# Mutating a minibinder against a histidine kinase-like ATPase domain

The target is a histidine kinase-like ATPase domain-containing protein.

Target sequence: MERTIVTISDAAPHNWPPRALMGEGGAALLLGVENSVDFVIGPDVAPIEAMERAYATAALLLPRLLKGAPYADRTGDEVQAVLQELVDVTARHCAGAGLVARIAYDGGDVTVSVGDMTGALPAPEVEPGLYLVYRLASDVGQHVGDHGGWVTWASVPCSR

Starting binder: PPPRLDLTLDPSSADGIKTLTGDLDGTEFSLHGPADRGLNEPLDLVFRDPDGNPLVIVRLDADFRVLETRDN

Folding the sequences together gives this model.
Amino acid sequence: MERTIVTISDAAPHNWPPRALMGEGGAALLLGVENSVDFVIGPDVAPIEAMERAYATAALLLPRLLKGAPYADRTGDEVQAVLQELVDVTARHCAGAGLVARIAYDGGDVTVSVGDMTGALPAPEVEPGLYLVYRLASDVGQHVGDHGGWVTWASVPCSR
Amino acid sequence: PPPRLDLTLDPSSADGIKTLTGDLDGTEFSLHGPADRGLNEPLDLVFRDPDGNPLVIVRLDADFRVLETRDN
């Protein structure tokens, strides 16, 4: 039985993330999330700079988010790689309000989400950075965000 | 260009949740954790140059309050 509803299906990207990302910041912690981070990048920021800001912010906060987690250094590197690709694709397909990124650790997986982008996630043939996302993440999906775009999420297991 | 350290930190605690809100060089962020378990130790936020060398270390207590800031 698969709890993951994201498979390699290019026609149906509208999947909800793990429960860790369903709540807002503090509410996510009440649902069993150990720690979470979110940050916002303004709409006037070009894609390359958005990636740089996301990297710097995550580099500052991920060690705290993952303290005590198994394989924390490797997981942090993988989460950064996934974050970089999701920020890049979202920024180049931005829905106009800038980017909101969220990273949540539930004790087993780290789930990264970045929104809002226009439309469905492109196929990896069009956006090759997504090959890395699919390689590192155990699940990938999208859902419609609250403010008129798509939120892309990916889960990276700490134990693997 | 090397990152500047315009770091603003604003810790708070409510309803069993510790929150650290802040701004890193114009990027607004929030870090959340349980108020009474898990991350109950002082921690260092390490700001690094592009080569990975520490430039500034901000030591926070378990409530996310700044204990000291050191230039490396």

All structures and outcomes here are computed rather than measured, with each mutation judged by comparing predicted interfaces.

## 1. G33E

Q: What does G33E, in the binder's third strand, do to the starting design?

A: It gives a far better predicted binder. Glycine only grazes target L29, E34 and N35, whereas glutamate lies against target R64 and forms a salt bridge with it. Binder P34 also settles against target E34. The new charge pair likely drives the gain, even though binder K18 now brings a positive charge near that arginine. This candidate becomes the best design so far.

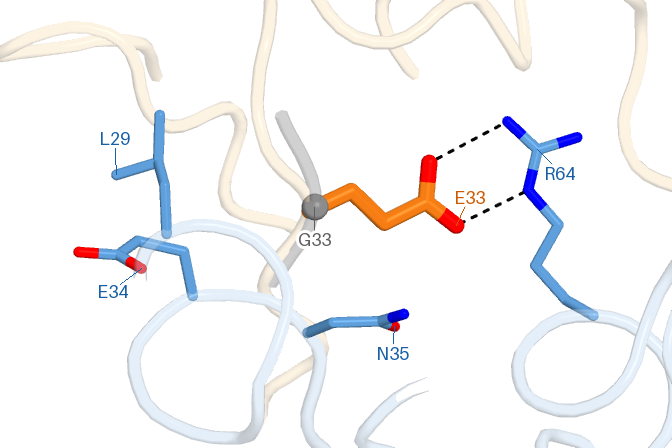
G33E with target L29, E34, N35 and R64, showing the old residue in gray, the new side chain in orange and target residues in blue. Each close-up shows one of several predicted models, with close polar atoms joined by dashes; some don't hold up in repeat predictions, and the text doesn't count them.

## 2. L31V and V46A

Q: How does the binder fare with smaller side chains, L31V in strand 3 and V46A in strand 4?

A: Predicted binding is about level with the best design so far, and neither mutation is kept. In a shifted pose, V31 rests on target V37 and L61, where leucine makes only light contacts. Position 46 skims target L60 either way. The binder's N-terminus gains contacts with target I5, perhaps offsetting lost packing against target A56 and R64.

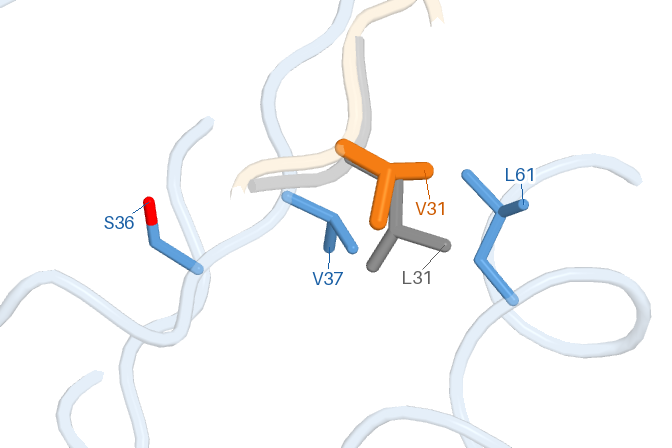
L31V with target S36, V37 and L61, the old binder overlaid on the new pose.

## 3. E28L

Q: Does removing a charge from binder strand 3 with E28L matter?

A: The candidate is a comparable predicted binder, so E28 stays. Both residues hydrogen-bond to target V40 from backbone to backbone, an interaction that needs no particular side chain.

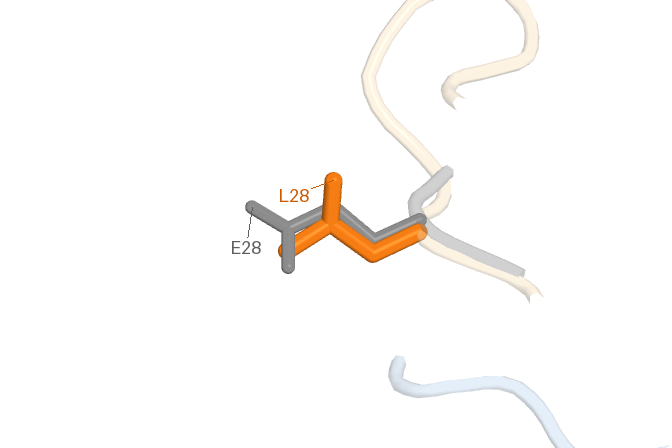
E28L, with no target residue near enough to draw.

## 4. F47I

Q: What follows when F47I takes an aromatic ring out of binder strand 4?

A: Predicted binding hardly changes, and the mutation is set aside. Phenylalanine presses against target L60, while isoleucine only brushes it. Binder F29 picks up contact with that leucine, which may compensate.

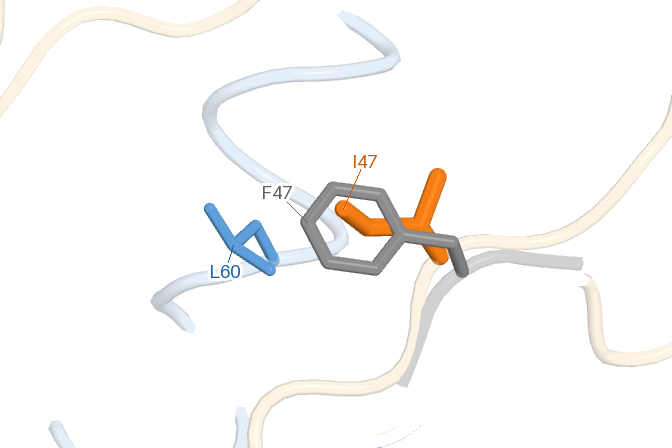
F47I beside target L60.

## 5. P34A and D61A

Q: What is the effect of P34A in binder strand 3 together with D61A in a loop?

A: This is neither a better nor a poorer predicted binder, and it is not carried forward. The pose moves, and proline's packing against target E34 gives way to a backbone hydrogen bond to target N35, possibly an even trade. Binder position 61 has no consistent target contact in either form.

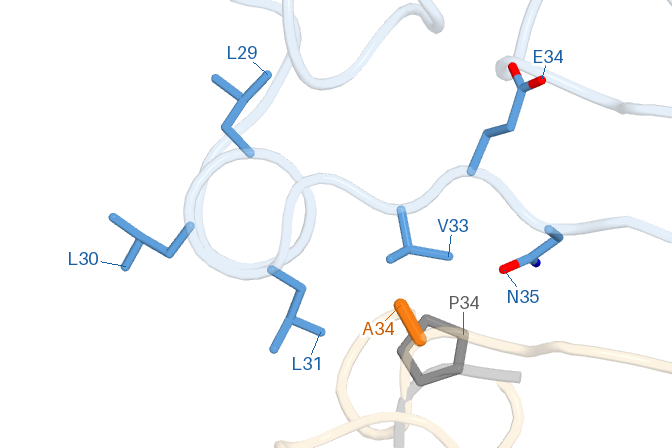
P34A with target L29, L30, L31, V33, E34 and N35.

## 6. L43F and F47A

Q: What happens when L43F adds a ring to binder strand 4 and F47A removes one?

A: The result is a better predicted binder. F43 lies against target R64, as leucine does, and its ring may suit arginine's flat, charged end. A47 scarcely reaches target L60, but binder F29 takes up that contact. Binder L31 gains packing with target R64, and binder R37 a hydrogen bond to target N35. Meanwhile, binder E33 loses its packing against target R64, and binder E41 its bonds to target R64 and K67.

The credit cannot be divided between the mutations. Both join G33E in the best design so far.

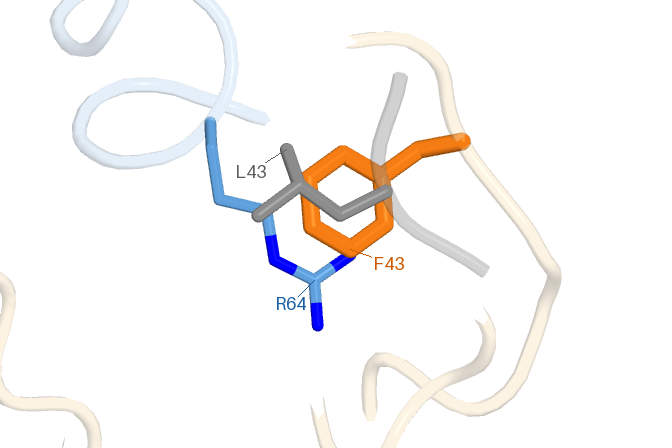
L43F beside target R64.

## 7. S30W

Q: How does a bulky side chain fare in binder strand 3, with S30W?

A: As a predicted binder, the candidate roughly matches the best design so far, so S30 remains. Tryptophan keeps serine's backbone bond to target D38 and spreads over target D38, F39 and V40. The extra packing brings no clear benefit, perhaps because binder R37 now sits near the like charge of target R64.

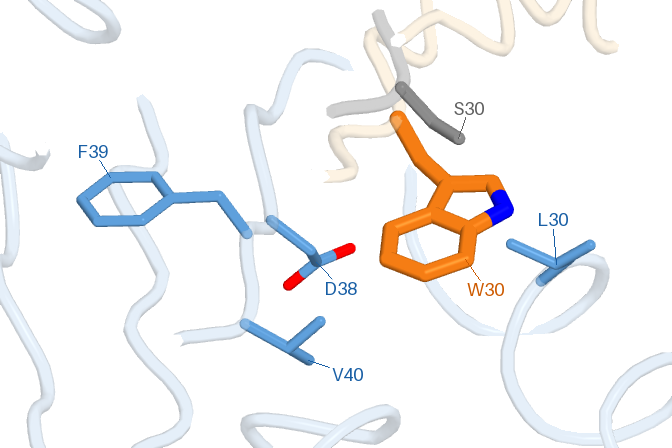
S30W with target L30, D38, F39 and V40.

## 8. L24W and F29V

Q: What comes of pairing L24W in binder strand 2 with F29V in strand 3?

A: The pair makes a poorer predicted binder and is dropped. L24 nestles against target A56, but the larger tryptophan only grazes A56 and T57. V29 retains phenylalanine's contacts with target F39, T57 and L61 but loses L60. A looser hydrophobic fit against this target helix is a plausible cause, though either mutation could be responsible.

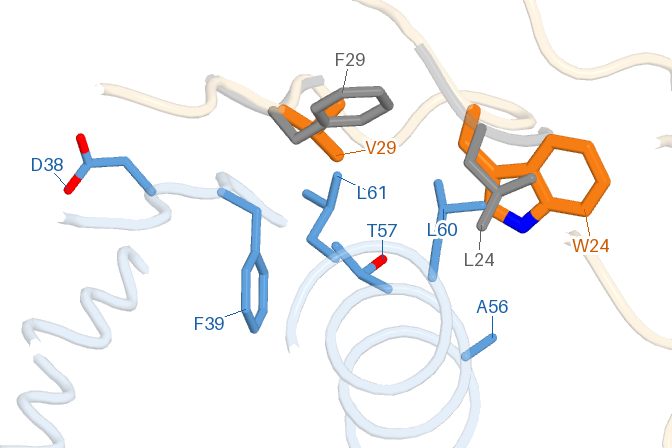
F29V and L24W with target D38, F39, A56, T57, L60 and L61.

## 9. F43A and F64I

Q: What if the binder exchanges two phenylalanines, through F43A in strand 4 and F64I in a loop?

A: It becomes a far poorer predicted binder, and neither change is kept. Beforehand, F43 leans on target R64 and F64 just brushes it. Afterward, the binder cannot be placed reliably, so its contacts are unknown. Losing the closer contact at position 43 is a reasonable suspect, but neither mutation is tested alone.

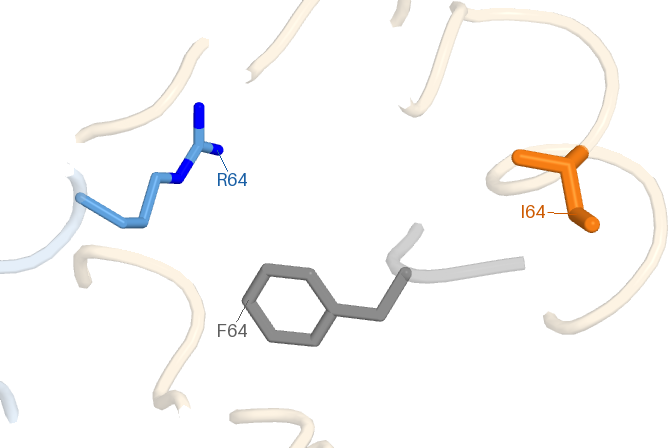
F64I near target R64, with the candidate overlaid on the earlier design's pose.

## 10. L7K and L39A

Q: How does the binder respond to L7K in strand 1 plus L39A in a loop?

A: Predicted binding stays about the same, and both leucines are retained. K7 loses a faint contact with target L60. L39 lies against target R64 and K67 and makes a backbone hydrogen bond to R64, whereas alanine only skims R64. These contacts appear dispensable, though new ones, such as binder L5 against target L60, may mask their loss.

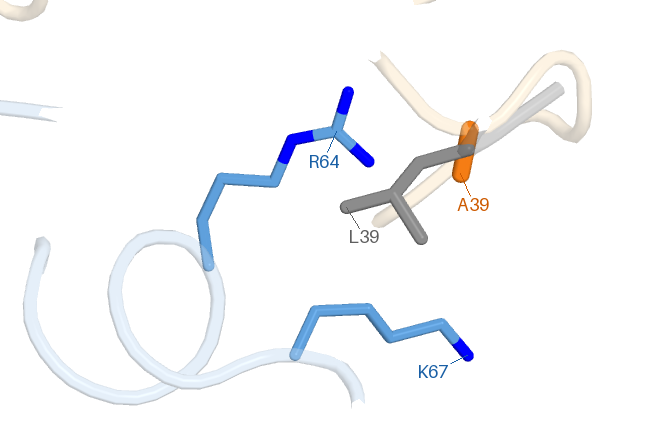
L39A with target R64 and K67.

## 11. F64D

Q: What does a negative charge do in a binder loop, with F64D?

A: A poorer predicted binder results, so F64 stays. Aspartate replaces a glancing contact with target R64 by a salt bridge. However, binder P34 and R37 lose contacts with target N35, and R37 ends up near the positive charge of target R64. Those changes may cost more than the salt bridge returns.

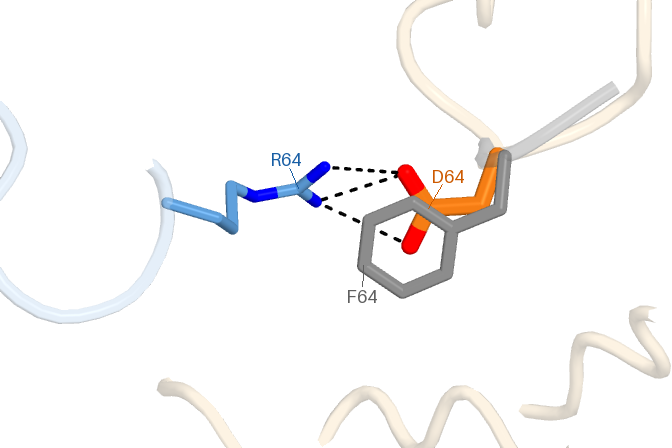
F64D beside target R64.

## 12. K18R and S30T

Q: Do the conservative mutations K18R and S30T, in binder strands 2 and 3, make a difference?

A: They yield a similar predicted binder and are not adopted. Position 18 still holds a positive charge near target R64, and position 30 still pairs with the backbone of target D38. The chemistry is largely preserved, although binder L31 loses its packing against target R64.

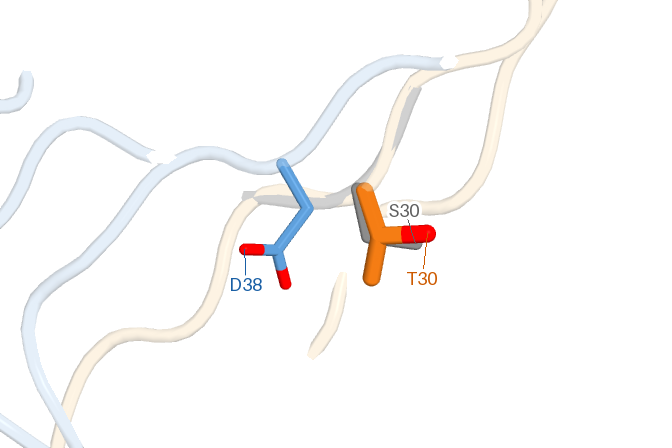
S30T beside target D38.

## 13. E33S and A47M

Q: Where do E33S in strand 3 and A47M in strand 4 leave the binder?

A: It is a poorer predicted binder than the best design so far, and both mutations are discarded. Serine hydrogen-bonds to target N35 and R64, but lacks glutamate's salt bridge to R64 and backbone bond to target E34. Methionine, like alanine, hardly meets target L60. Given candidate 1, the lost charge is the likelier cause, though A47M may contribute.

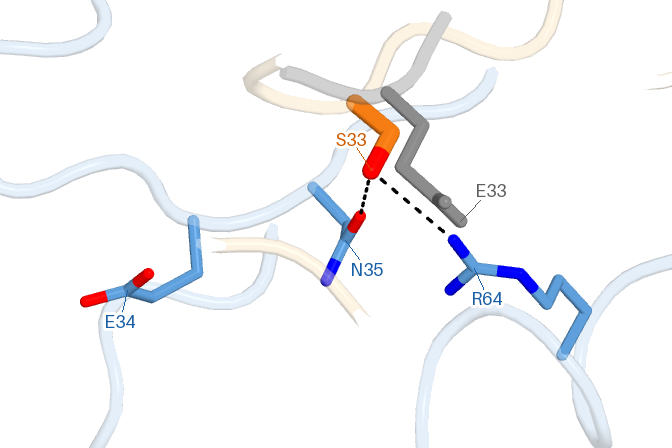
E33S with target E34, N35 and R64.

## 14. L24V and L39Q

Q: What is the outcome of L24V in binder strand 2 combined with L39Q in a loop?

A: This candidate is a far poorer predicted binder and is left behind. Valine gives up leucine's contact with target A56 and only brushes T57 and L60. Glutamine loses the hold on target R64 and K67. The pose changes, and contacts with target E34 and N35 fall away. Since candidate 10 tolerates losing L39, suspicion falls on L24V, but glutamine could be disruptive where alanine is not.

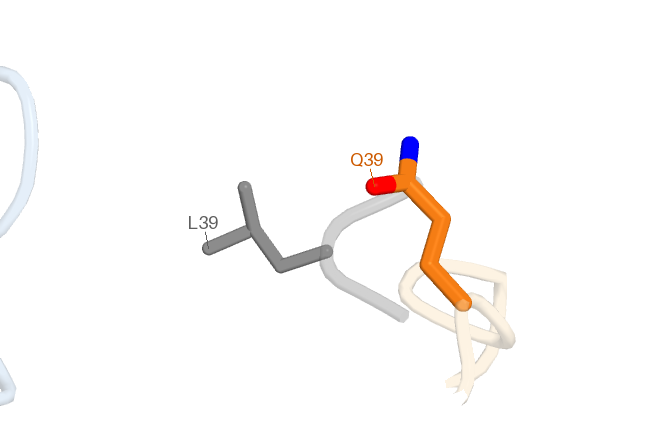
L39Q, with the old binder overlaid on the new pose and no target residue near enough to draw.

## 15. H32R and A62P

Q: How do H32R in binder strand 3 and A62P in a loop perform?

A: Predicted binding is essentially unchanged, so neither is kept. R32 preserves the backbone bond to target S36, but loses histidine's hydrogen bond to target D38 and approaches the like-charged target R102. Position 62 remains at the fringe of target R64. In the altered pose, binder L7 and L9 pair with the backbone of target T7 and S9, which may balance the costs.

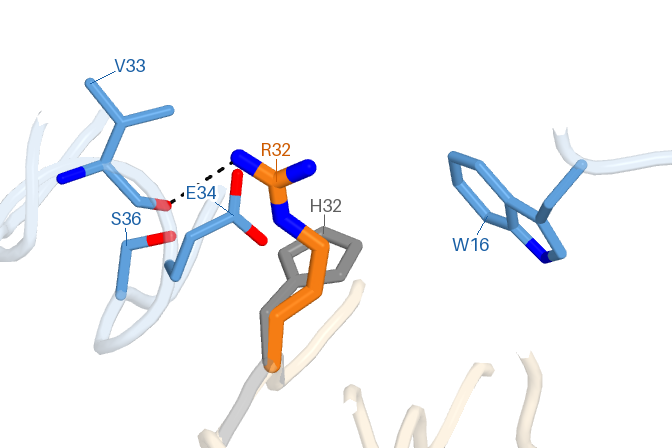
H32R with target W16, V33, E34 and S36, the old binder overlaid on the new pose.

## 16. R37M

Q: What happens when R37M removes a positive charge from a binder loop?

A: The candidate is about as good a predicted binder, and R37 stays. Arginine hydrogen-bonds to target N35 and to the backbone of target R64, L65 and K67. Methionine keeps only the packing against N35. The contacts do not explain why this loss matters so little.

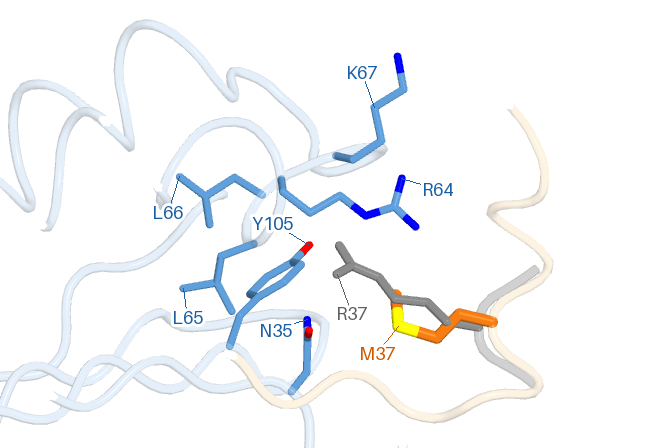
R37M with target N35, R64, L65, L66, K67 and Y105.

## 17. T69V

Q: Does T69V, in binder strand 6, alter the prediction?

A: It gives an equivalent predicted binder and is not retained. Threonine has no lasting target contact, while valine meets target V6, and binder L5 and L7 pair with the backbone of target I5 and T7. As in candidates 2 and 15, reaching the target's N-terminal stretch comes with no net gain.

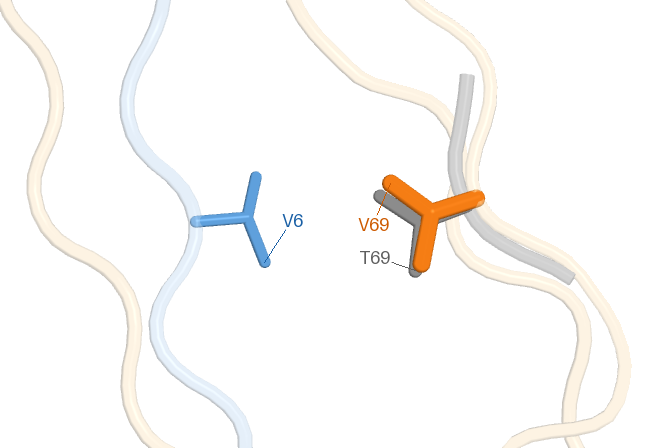
T69V beside target V6, the old binder overlaid on the new pose.

## 18. H32T and F64Y

Q: What do H32T in binder strand 3 and F64Y in a loop do together?

A: Predicted binding holds about steady, and the best design so far stands. Threonine keeps the backbone bond to target S36 and trades histidine's bond to target D38 for packing against target E34. Tyrosine, like phenylalanine, only grazes target R64. At position 32, the backbone seems to matter more than the side chain.

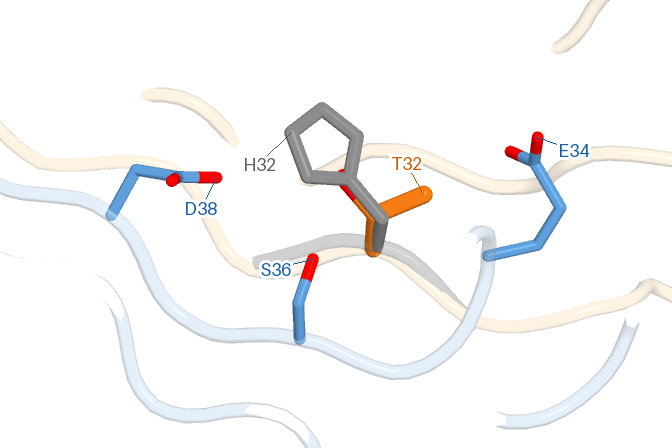
H32T with target E34, S36 and D38.

## What the target wants from a binder

The best design overall is candidate 6, which carries G33E, L43F and F47A. It is a far better predicted binder than the start, with a confidently modelled interface.

Final sequence: PPPRLDLTLDPSSADGIKTLTGDLDGTEFSLHEPADRGLNEPFDLVARDPDGNPLVIVRLDADFRVLETRDN

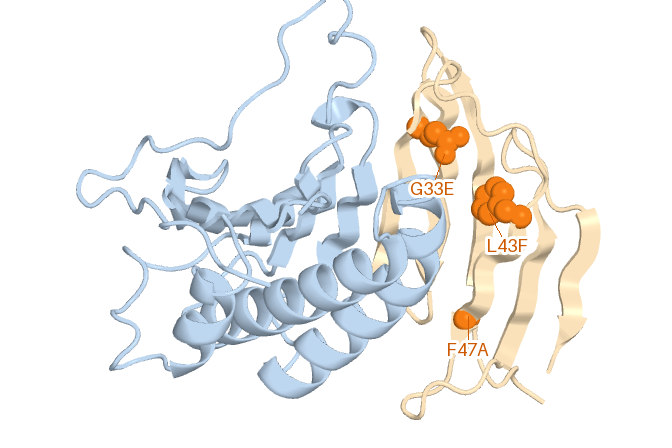
The final complex, with the target in pale blue, the binder in pale orange and the side chains that differ from the start as orange spheres.

The predictions favor a binder whose third strand pairs with the target's backbone, with binder positions 28, 30, 32 and 33 bonding to target V40, D38, S36 and E34. Positions 28, 30 and 32 accept quite different side chains.

Around target R64, they favor glutamate at binder position 33, the clearest single gain, and a large hydrophobic residue at 43. The best combination seen has phenylalanine there and alanine at 47. Along the target helix bearing A56, T57, L60 and L61, binder L24, F29, L31 and L45 provide hydrophobic cover. Leucine at 24 and an aromatic ring at 29 appear preferred, although that evidence comes from paired mutations.

The predictions disfavor glycine at binder position 33 and aspartate at 64, so an acidic partner for target R64 helps only when suitably placed. With the same caution about paired mutations, they also argue against serine at 33, alanine at 43, valine at 29, and either tryptophan or valine at 24.